Refining a minibinder against a Streptococcus thermophilus oxidoreductase

A binder for this site had to cover nonpolar side chains on helices and strands while also accommodating the acidic and basic groups around them. Burying the former is generally favourable, but burying a charge without a partner is costly. The target was an NAD-dependent oxidoreductase from Streptococcus thermophilus, possibly a single domain of it, and the binder had 92 residues. All structures and outcomes here were computed, and none was checked by experiment.

Target sequence: MKLALLGTGMIVTEVLPVLTTIEDIELKAIMSTPQSLDKAETLAKQYGLTQATSDYEAILSNPDVDTIYVGTPNHTHYDYAKQALLAGKHVICERPFTLHLEEFEELIKLA

Starting binder: QNPPEIIAEIRIPLDDDDLSDEEIVRRIERELKKKGVVLSDENKERLLDLLALRGRGEQLLPMRAMRGNKEVVIVAYIDKKGLRVFAAPIPQ

In silico complex, binder last:
Amino acid sequence: MKLALLGTGMIVTEVLPVLTTIEDIELKAIMSTPQSLDKAETLAKQYGLTQATSDYEAILSNPDVDTIYVGTPNHTHYDYAKQALLAGKHVICERPFTLHLEEFEELIKLA
Amino acid sequence: QNPPEIIAEIRIPLDDDDLSDEEIVRRIERELKKKGVVLSDENKERLLDLLALRGRGEQLLPMRAMRGNKEVVIVAYIDKKGLRVFAAPIPQ
Repeated sequence: MKLALLGTGMIVTEVLPVLTTIEDIELKAIMSTPQSLDKAETLAKQYGLTQATSDYEAILSNPDVDTIYVGTPNHTHYDYAKQALLAGKHVICERPFTLHLEEFEELIKLA
Repeated sequence: QNPPEIIAEIRIPLDDDDLSDEEIVRRIERELKKKGVVLSDENKERLLDLLALRGRGEQLLPMRAMRGNKEVVIVAYIDKKGLRVFAAPIPQ
């Protein structure tokens, strides 16, 4: 698994140390808002990620990333998940994927 | 640079047809309890949801649980080798 993490919140920062112990997971990238980019860069240096960015398209176009973990607030899950699936990435996302039934049905069709 | 202290690492090969998802979660709960880690009802429900996805490639679930009065992080990871569940202290 060549993993990119979306978000710099508490769950992402708490999980990163454990992820380094799992040999089958390669930590590749982390994304933040522009306001939190310094935090993303710090985490990338600390855990050996090669990419820290506030530009989601940079992650979606990275051929060295195959899986995206959506660790952002719930209301953002649908858009991030949809774009990842359209870019041919595997998605790991907590429930709910969306706040609306119509958006959930669309994600199932894309998967 | 130092690897984090791992409180528990539980490995369950998911190729055994005799174990239901509920039995797998009960086994995880028992093993974590031996290390003082207590799973909430929400933790157990999310593990069941994770296990329901085990035909769809690699899966990763981070959660929080309690060990005494302190929070710990739980990471559940499914791949072709089965389920691995890690418990570790929260940094800082």

At the start, binder strand residues L60, P62, V75, Y77 and F86 lay against the nonpolar surface, while binder R46, D49, R64, K81 and R84 formed salt bridges. Each new design was compared with the best so far, called the working design.

Design 1. The change E58R was predicted to make no real difference to binding. Both side chains at this binder loop position rested against target M1, although hydrogen bonds to the target's M1 backbone and H90 were lost. Small packing gains elsewhere may have compensated. The change was not kept.

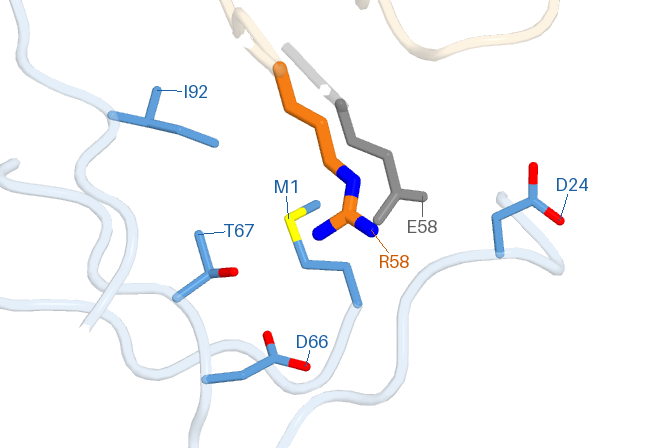
E58R near target M1, D24, D66, T67 and I92, with the old side chain gray, the new one orange and target residues blue. The close-ups each come from a single predicted structure, whose polar contacts are dashed; the text follows the consensus of the predictions, so the two can differ.

Design 2. P4Y probably left the binder holding the target less tightly, the model indicated. The loop proline had lain against target P17 and T21, whereas tyrosine reached only P17. The larger ring apparently fitted this helix surface less well, and proline stayed.

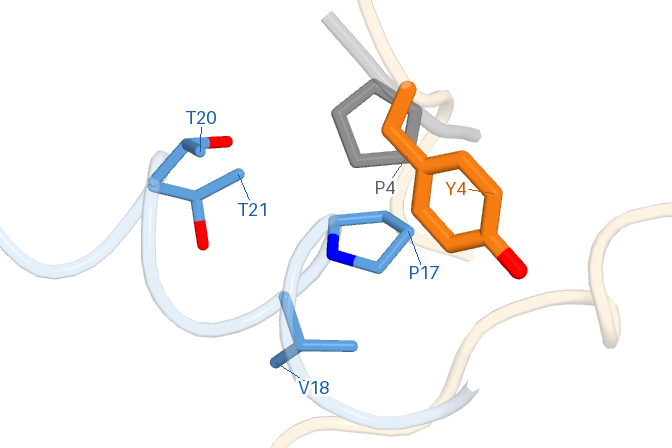
P4Y beside target P17, V18, T20 and T21.

Design 3. P62G stabilized the modelled complex. Proline, in the binder's second strand, had packed against target I11, V15 and Y69. Glycine gave up that packing but made a backbone hydrogen bond to target E94, plausibly because it has the amide hydrogen that proline lacks. Although binder K81 also lost its salt bridges to target E23 and D24, this became the working design.

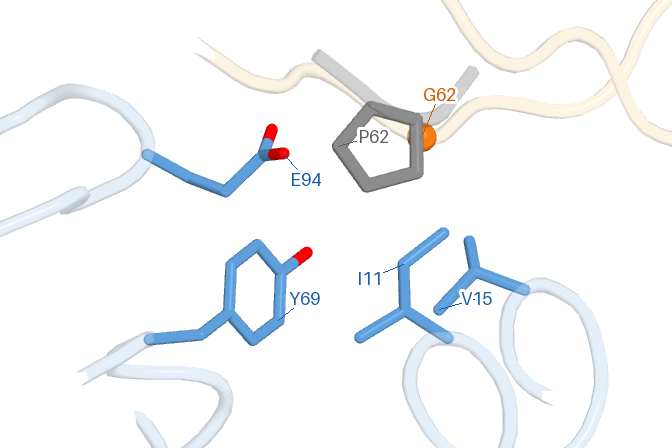
P62G among target I11, V15, Y69 and E94.

Design 4. According to the structural model, F86Y left binding essentially unaffected. Either ring on the binder's fourth strand covered target V18 and I22, and the added hydroxyl found no evident partner. Phenylalanine was retained.

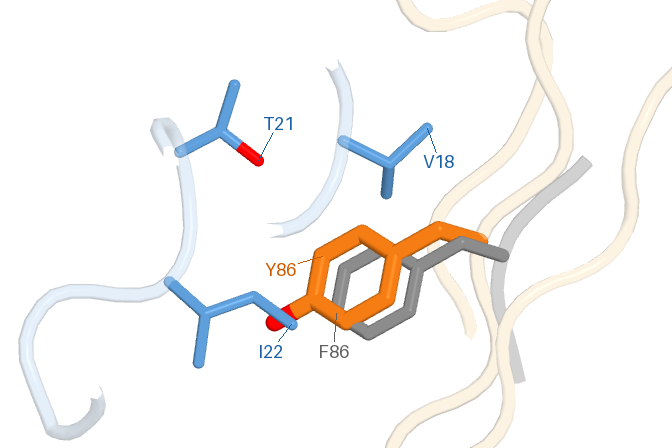
F86Y beside target V18, T21 and I22.

Design 5. The E58V variant had a far lower predicted affinity than the working design. Glutamate had rested on target M1, but valine lay against target F97 instead. This new neighbour suggested that the loop no longer sat in the same place, and the change was discarded.

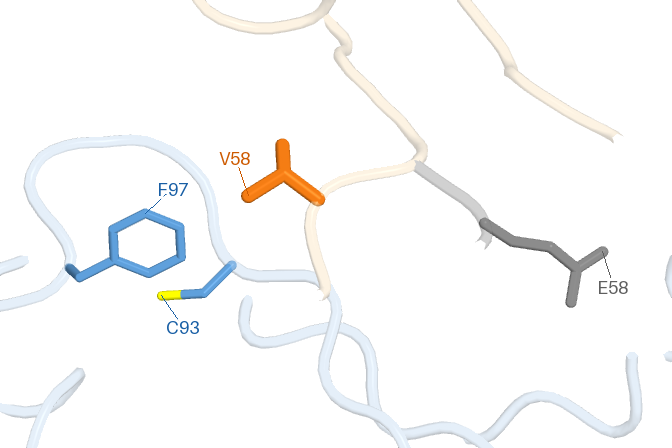
E58V near target C93 and F97, with the old binder laid onto the new pose.

Design 6. With R64L, recognition of the target was expected to deteriorate sharply. Arginine on the second strand had formed a salt bridge with target E14, while leucine only grazed target E94. The binder shifted, pulling its L60 off target L19 and I92 and its E58 off target M1. The charge pair may therefore have anchored the whole pose, and arginine stayed.

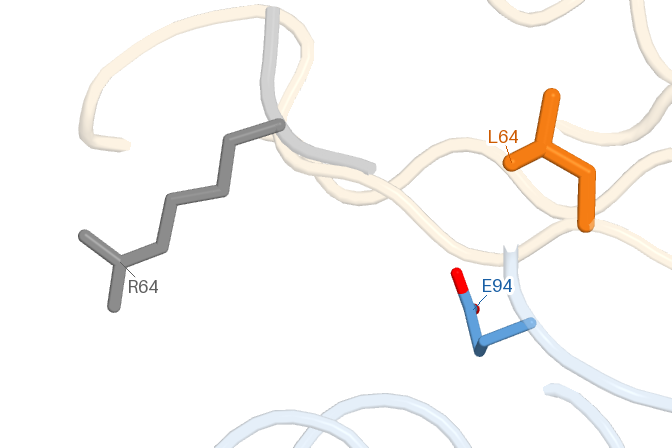
R64L near target E94, with the old binder laid onto the new pose.

Design 7. Another change at this position, R64Y, brought a large predicted decline in binding. Tyrosine packed against target I11 and E14 and hydrogen-bonded to E14, while binder V73 lost contact with that glutamate. Taken with the leucine result, this suggested that neither packing nor a neutral hydrogen bond could replace the positive charge. It was not kept.

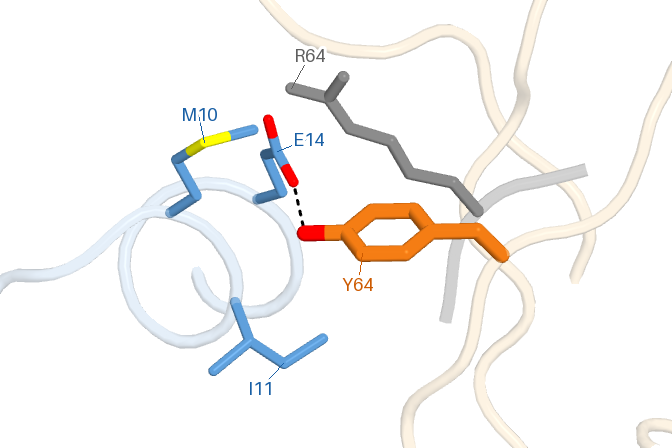
R64Y beside target M10, I11 and E14.

Design 8. E58P left the binder gripping the target far more tightly in the model. Proline kept the contact with target M1 and restored a backbone hydrogen bond to target H90 that the working design had lacked. Its ring restricts the backbone, which may have held the loop in a suitable shape for that bond. This became the working design.

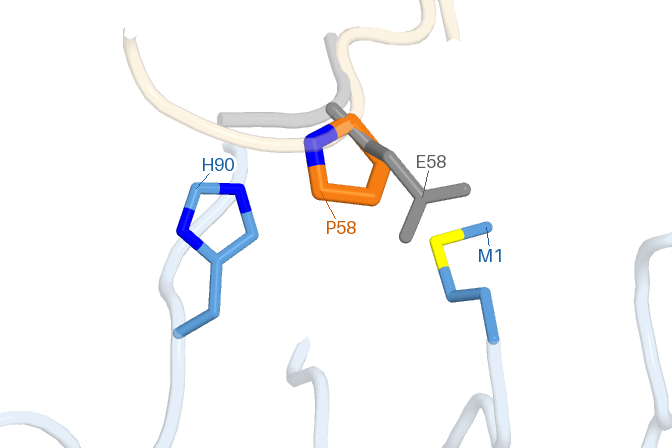
E58P beside target M1 and H90.

Design 9. Together, L60I, V75I and Y77F strongly destabilized the predicted complex. All three strand positions kept their target partners: L19, Y69 and I92 for position 60, which also gained M1; V15 and V18 for 75; and M1, I22 and I25 for 77. These contacts did not explain the loss, and this design alone could not assign it to one change. None was kept.

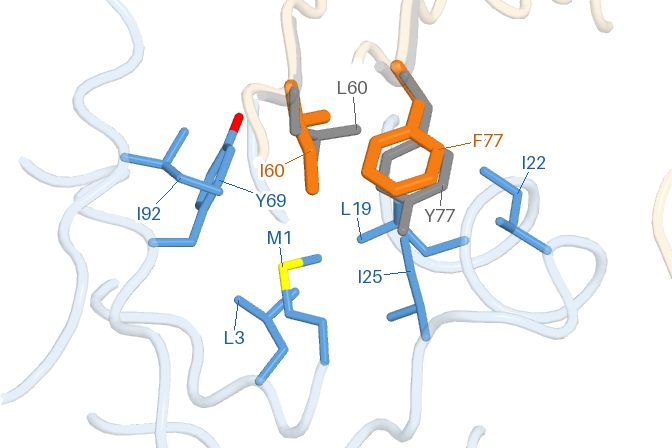
L60I and Y77F among target M1, L3, L19, I22, I25, Y69 and I92.

Design 10. In the structural model, R56K had no appreciable effect on binding. Both basic side chains merely brushed target H90 from a binder loop, so there was little to gain or lose. Arginine remained.

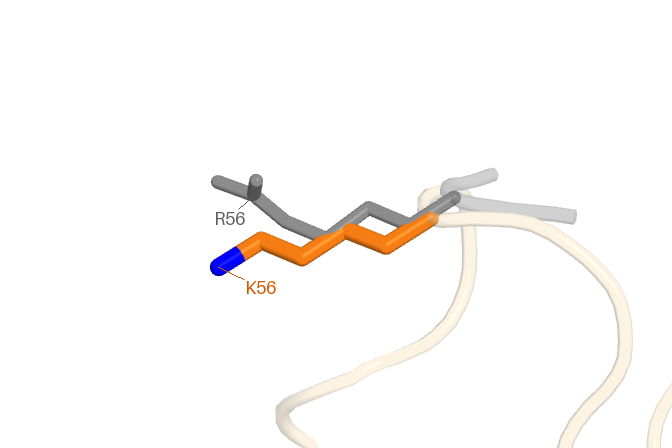
R56K, with no target residue close enough to be drawn.

Design 11. Y77F on its own gave a predicted affinity similar to the working design's and was not adopted. Phenylalanine covered target M1, I22 and I25 as tyrosine had, so the hydroxyl seemed dispensable in this background. The loss in design 9 thus more likely involved one or both isoleucines, perhaps through their branching or bulk.

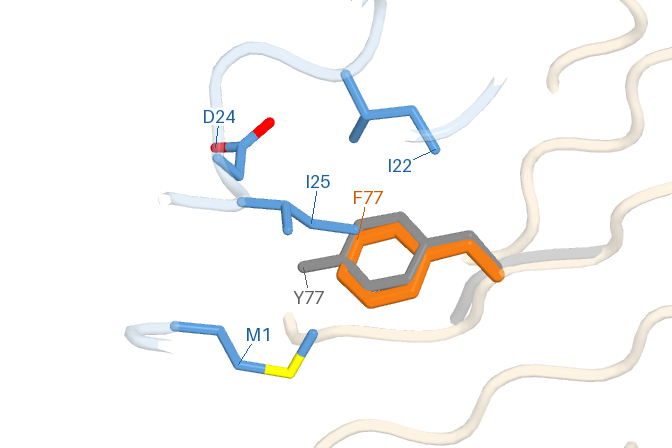
Y77F beside target M1, I22, D24 and I25.

Design 12. With E42D, D79N and I90L combined, recognition was expected to improve. Binder helix position 42, previously without a steady contact, formed a salt bridge with target R95. In a loop, asparagine at 79 replaced a like-charge approach to target D24 with a hydrogen bond, and binder Y77 also hydrogen-bonded to D24. Leucine at 90 rested on target E14 as isoleucine had. Better polar pairing was a plausible cause, but no change was tested alone. All three entered the working design.

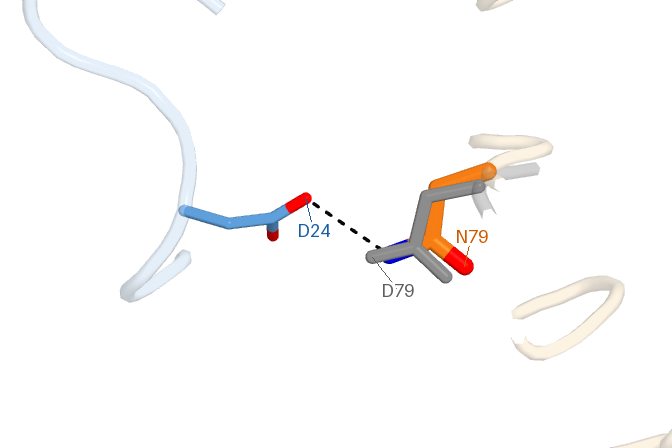
D79N beside target D24.

Design 13. The change P4D made little difference to predicted binding and was not kept. Aspartate lost proline's packing against target P17 and T21 and found no steady partner. That packing was apparently dispensable, so the earlier tyrosine penalty may have reflected awkward bulk more than lost contact.

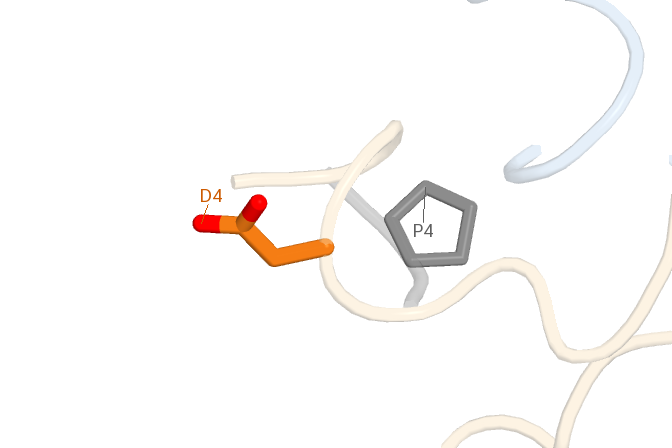
P4D, with the old binder laid onto the new pose and no target residue close enough to be drawn.

Design 14. E45N probably left the modelled binder attached about as tightly as before. Neither side chain at this helix position made steady contact with the target, which would explain why removing the charge mattered little. Glutamate stayed.

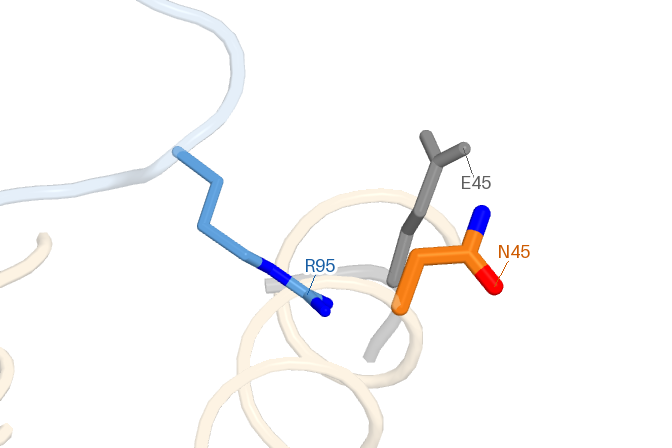
E45N near target R95.

Design 15. V73F destabilized the computed complex. Valine on the third strand had touched only target E14, whereas phenylalanine also reached target I11 and V15. However, binder L90 lost its contact with E14, suggesting that the ring crowded this region. More contacts did not mean a better fit, and valine was retained.

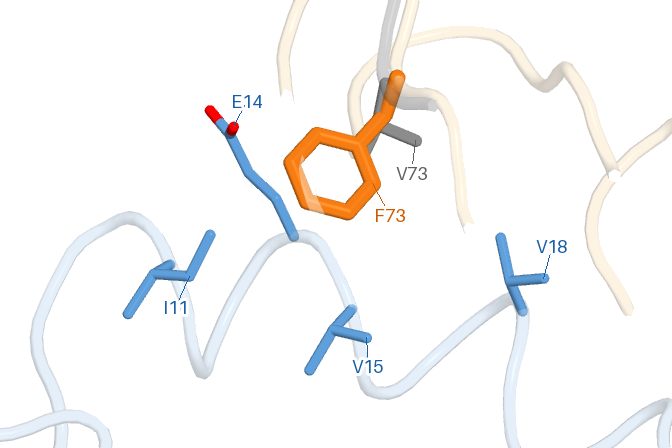
V73F beside target I11, E14, V15 and V18.

Design 16. According to the model, Q1N left binding much as it was. The binder's terminal glutamine had only skimmed target Q46 and Y47, and the shorter asparagine made no steady contact. The change was not adopted.

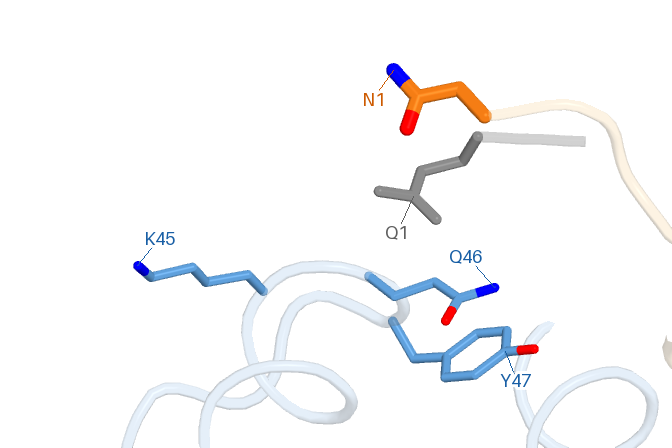
Q1N near target K45, Q46 and Y47.

Design 17. The R46E variant was similar to the working design in predicted affinity. Arginine on this binder helix had paired with target E94 while lying close to the like charge of target R95. Glutamate paired with R95 instead, so the adjacent opposite charges seemed to offer a partner for either sign. Arginine was kept.

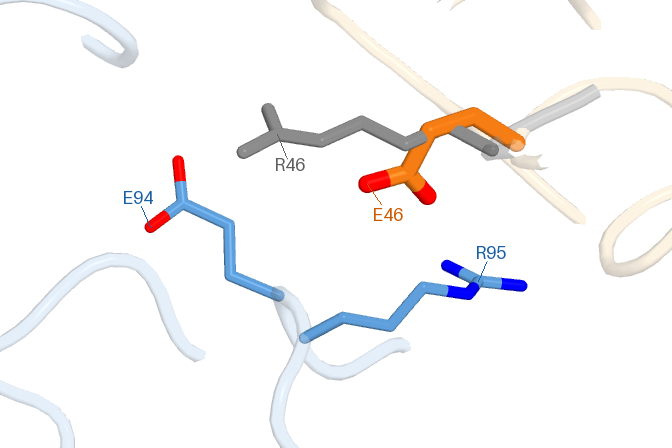
R46E beside target E94 and R95.

Design 18. With P58V, recognition was predicted to deteriorate greatly. Valine still touched target M1 but lost proline's packing and backbone hydrogen bond with target H90, and binder Y77 came off M1. Valine had now fared badly here in two backgrounds, perhaps because branching next to the backbone disfavoured the required loop shape. Proline stayed.

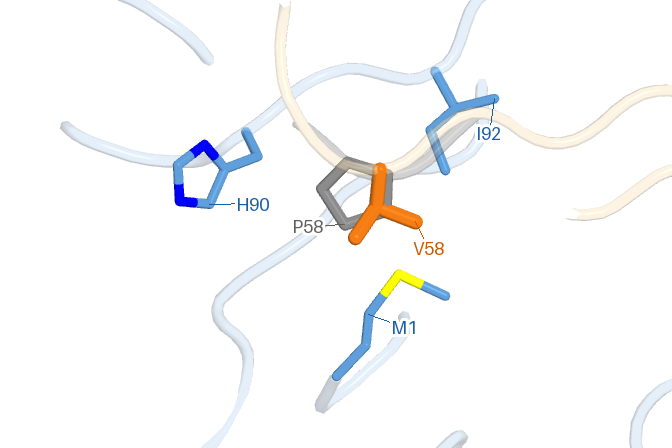
P58V beside target M1, H90 and I92.

The best overall was design 12, which carried E42D, E58P, P62G, D79N and I90L. It was predicted to bind far better than the starting binder, and its interface was modelled with confidence.

Final binder: QNPPEIIAEIRIPLDDDDLSDEEIVRRIERELKKKGVVLSDDNKERLLDLLALRGRGPQLLGMRAMRGNKEVVIVAYINKKGLRVFAAPLPQ

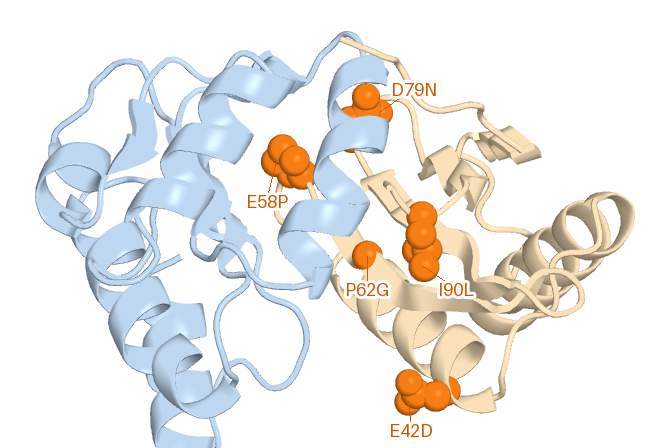
The final complex, with the target pale blue, the binder pale orange and side chains that differ from the start shown as orange spheres.

For this target, the predictions favoured three features most clearly: arginine at binder position 64 opposite target E14, proline at 58 against target M1 and H90, and glycine in place of proline at 62. They also favoured a nonpolar face of binder L60, V73 and V75, with aromatic rings at 77 and 86, covering the target helix from E14 to T21, the adjoining I22 and the nearby strands. Phenylalanine and tyrosine served about equally at both aromatic positions.

Around the edge, an acid at binder 42 facing target R95 and a neutral amide at 79 facing target D24 were favoured, though only as a package with leucine at 90. Binder positions 1, 45, 46 and 56 tolerated the changes tried. The predictions argued against uncharged replacements at 64, valine at 58, large rings at 4 or 73, and the combination of isoleucines at 60 and 75 with phenylalanine at 77.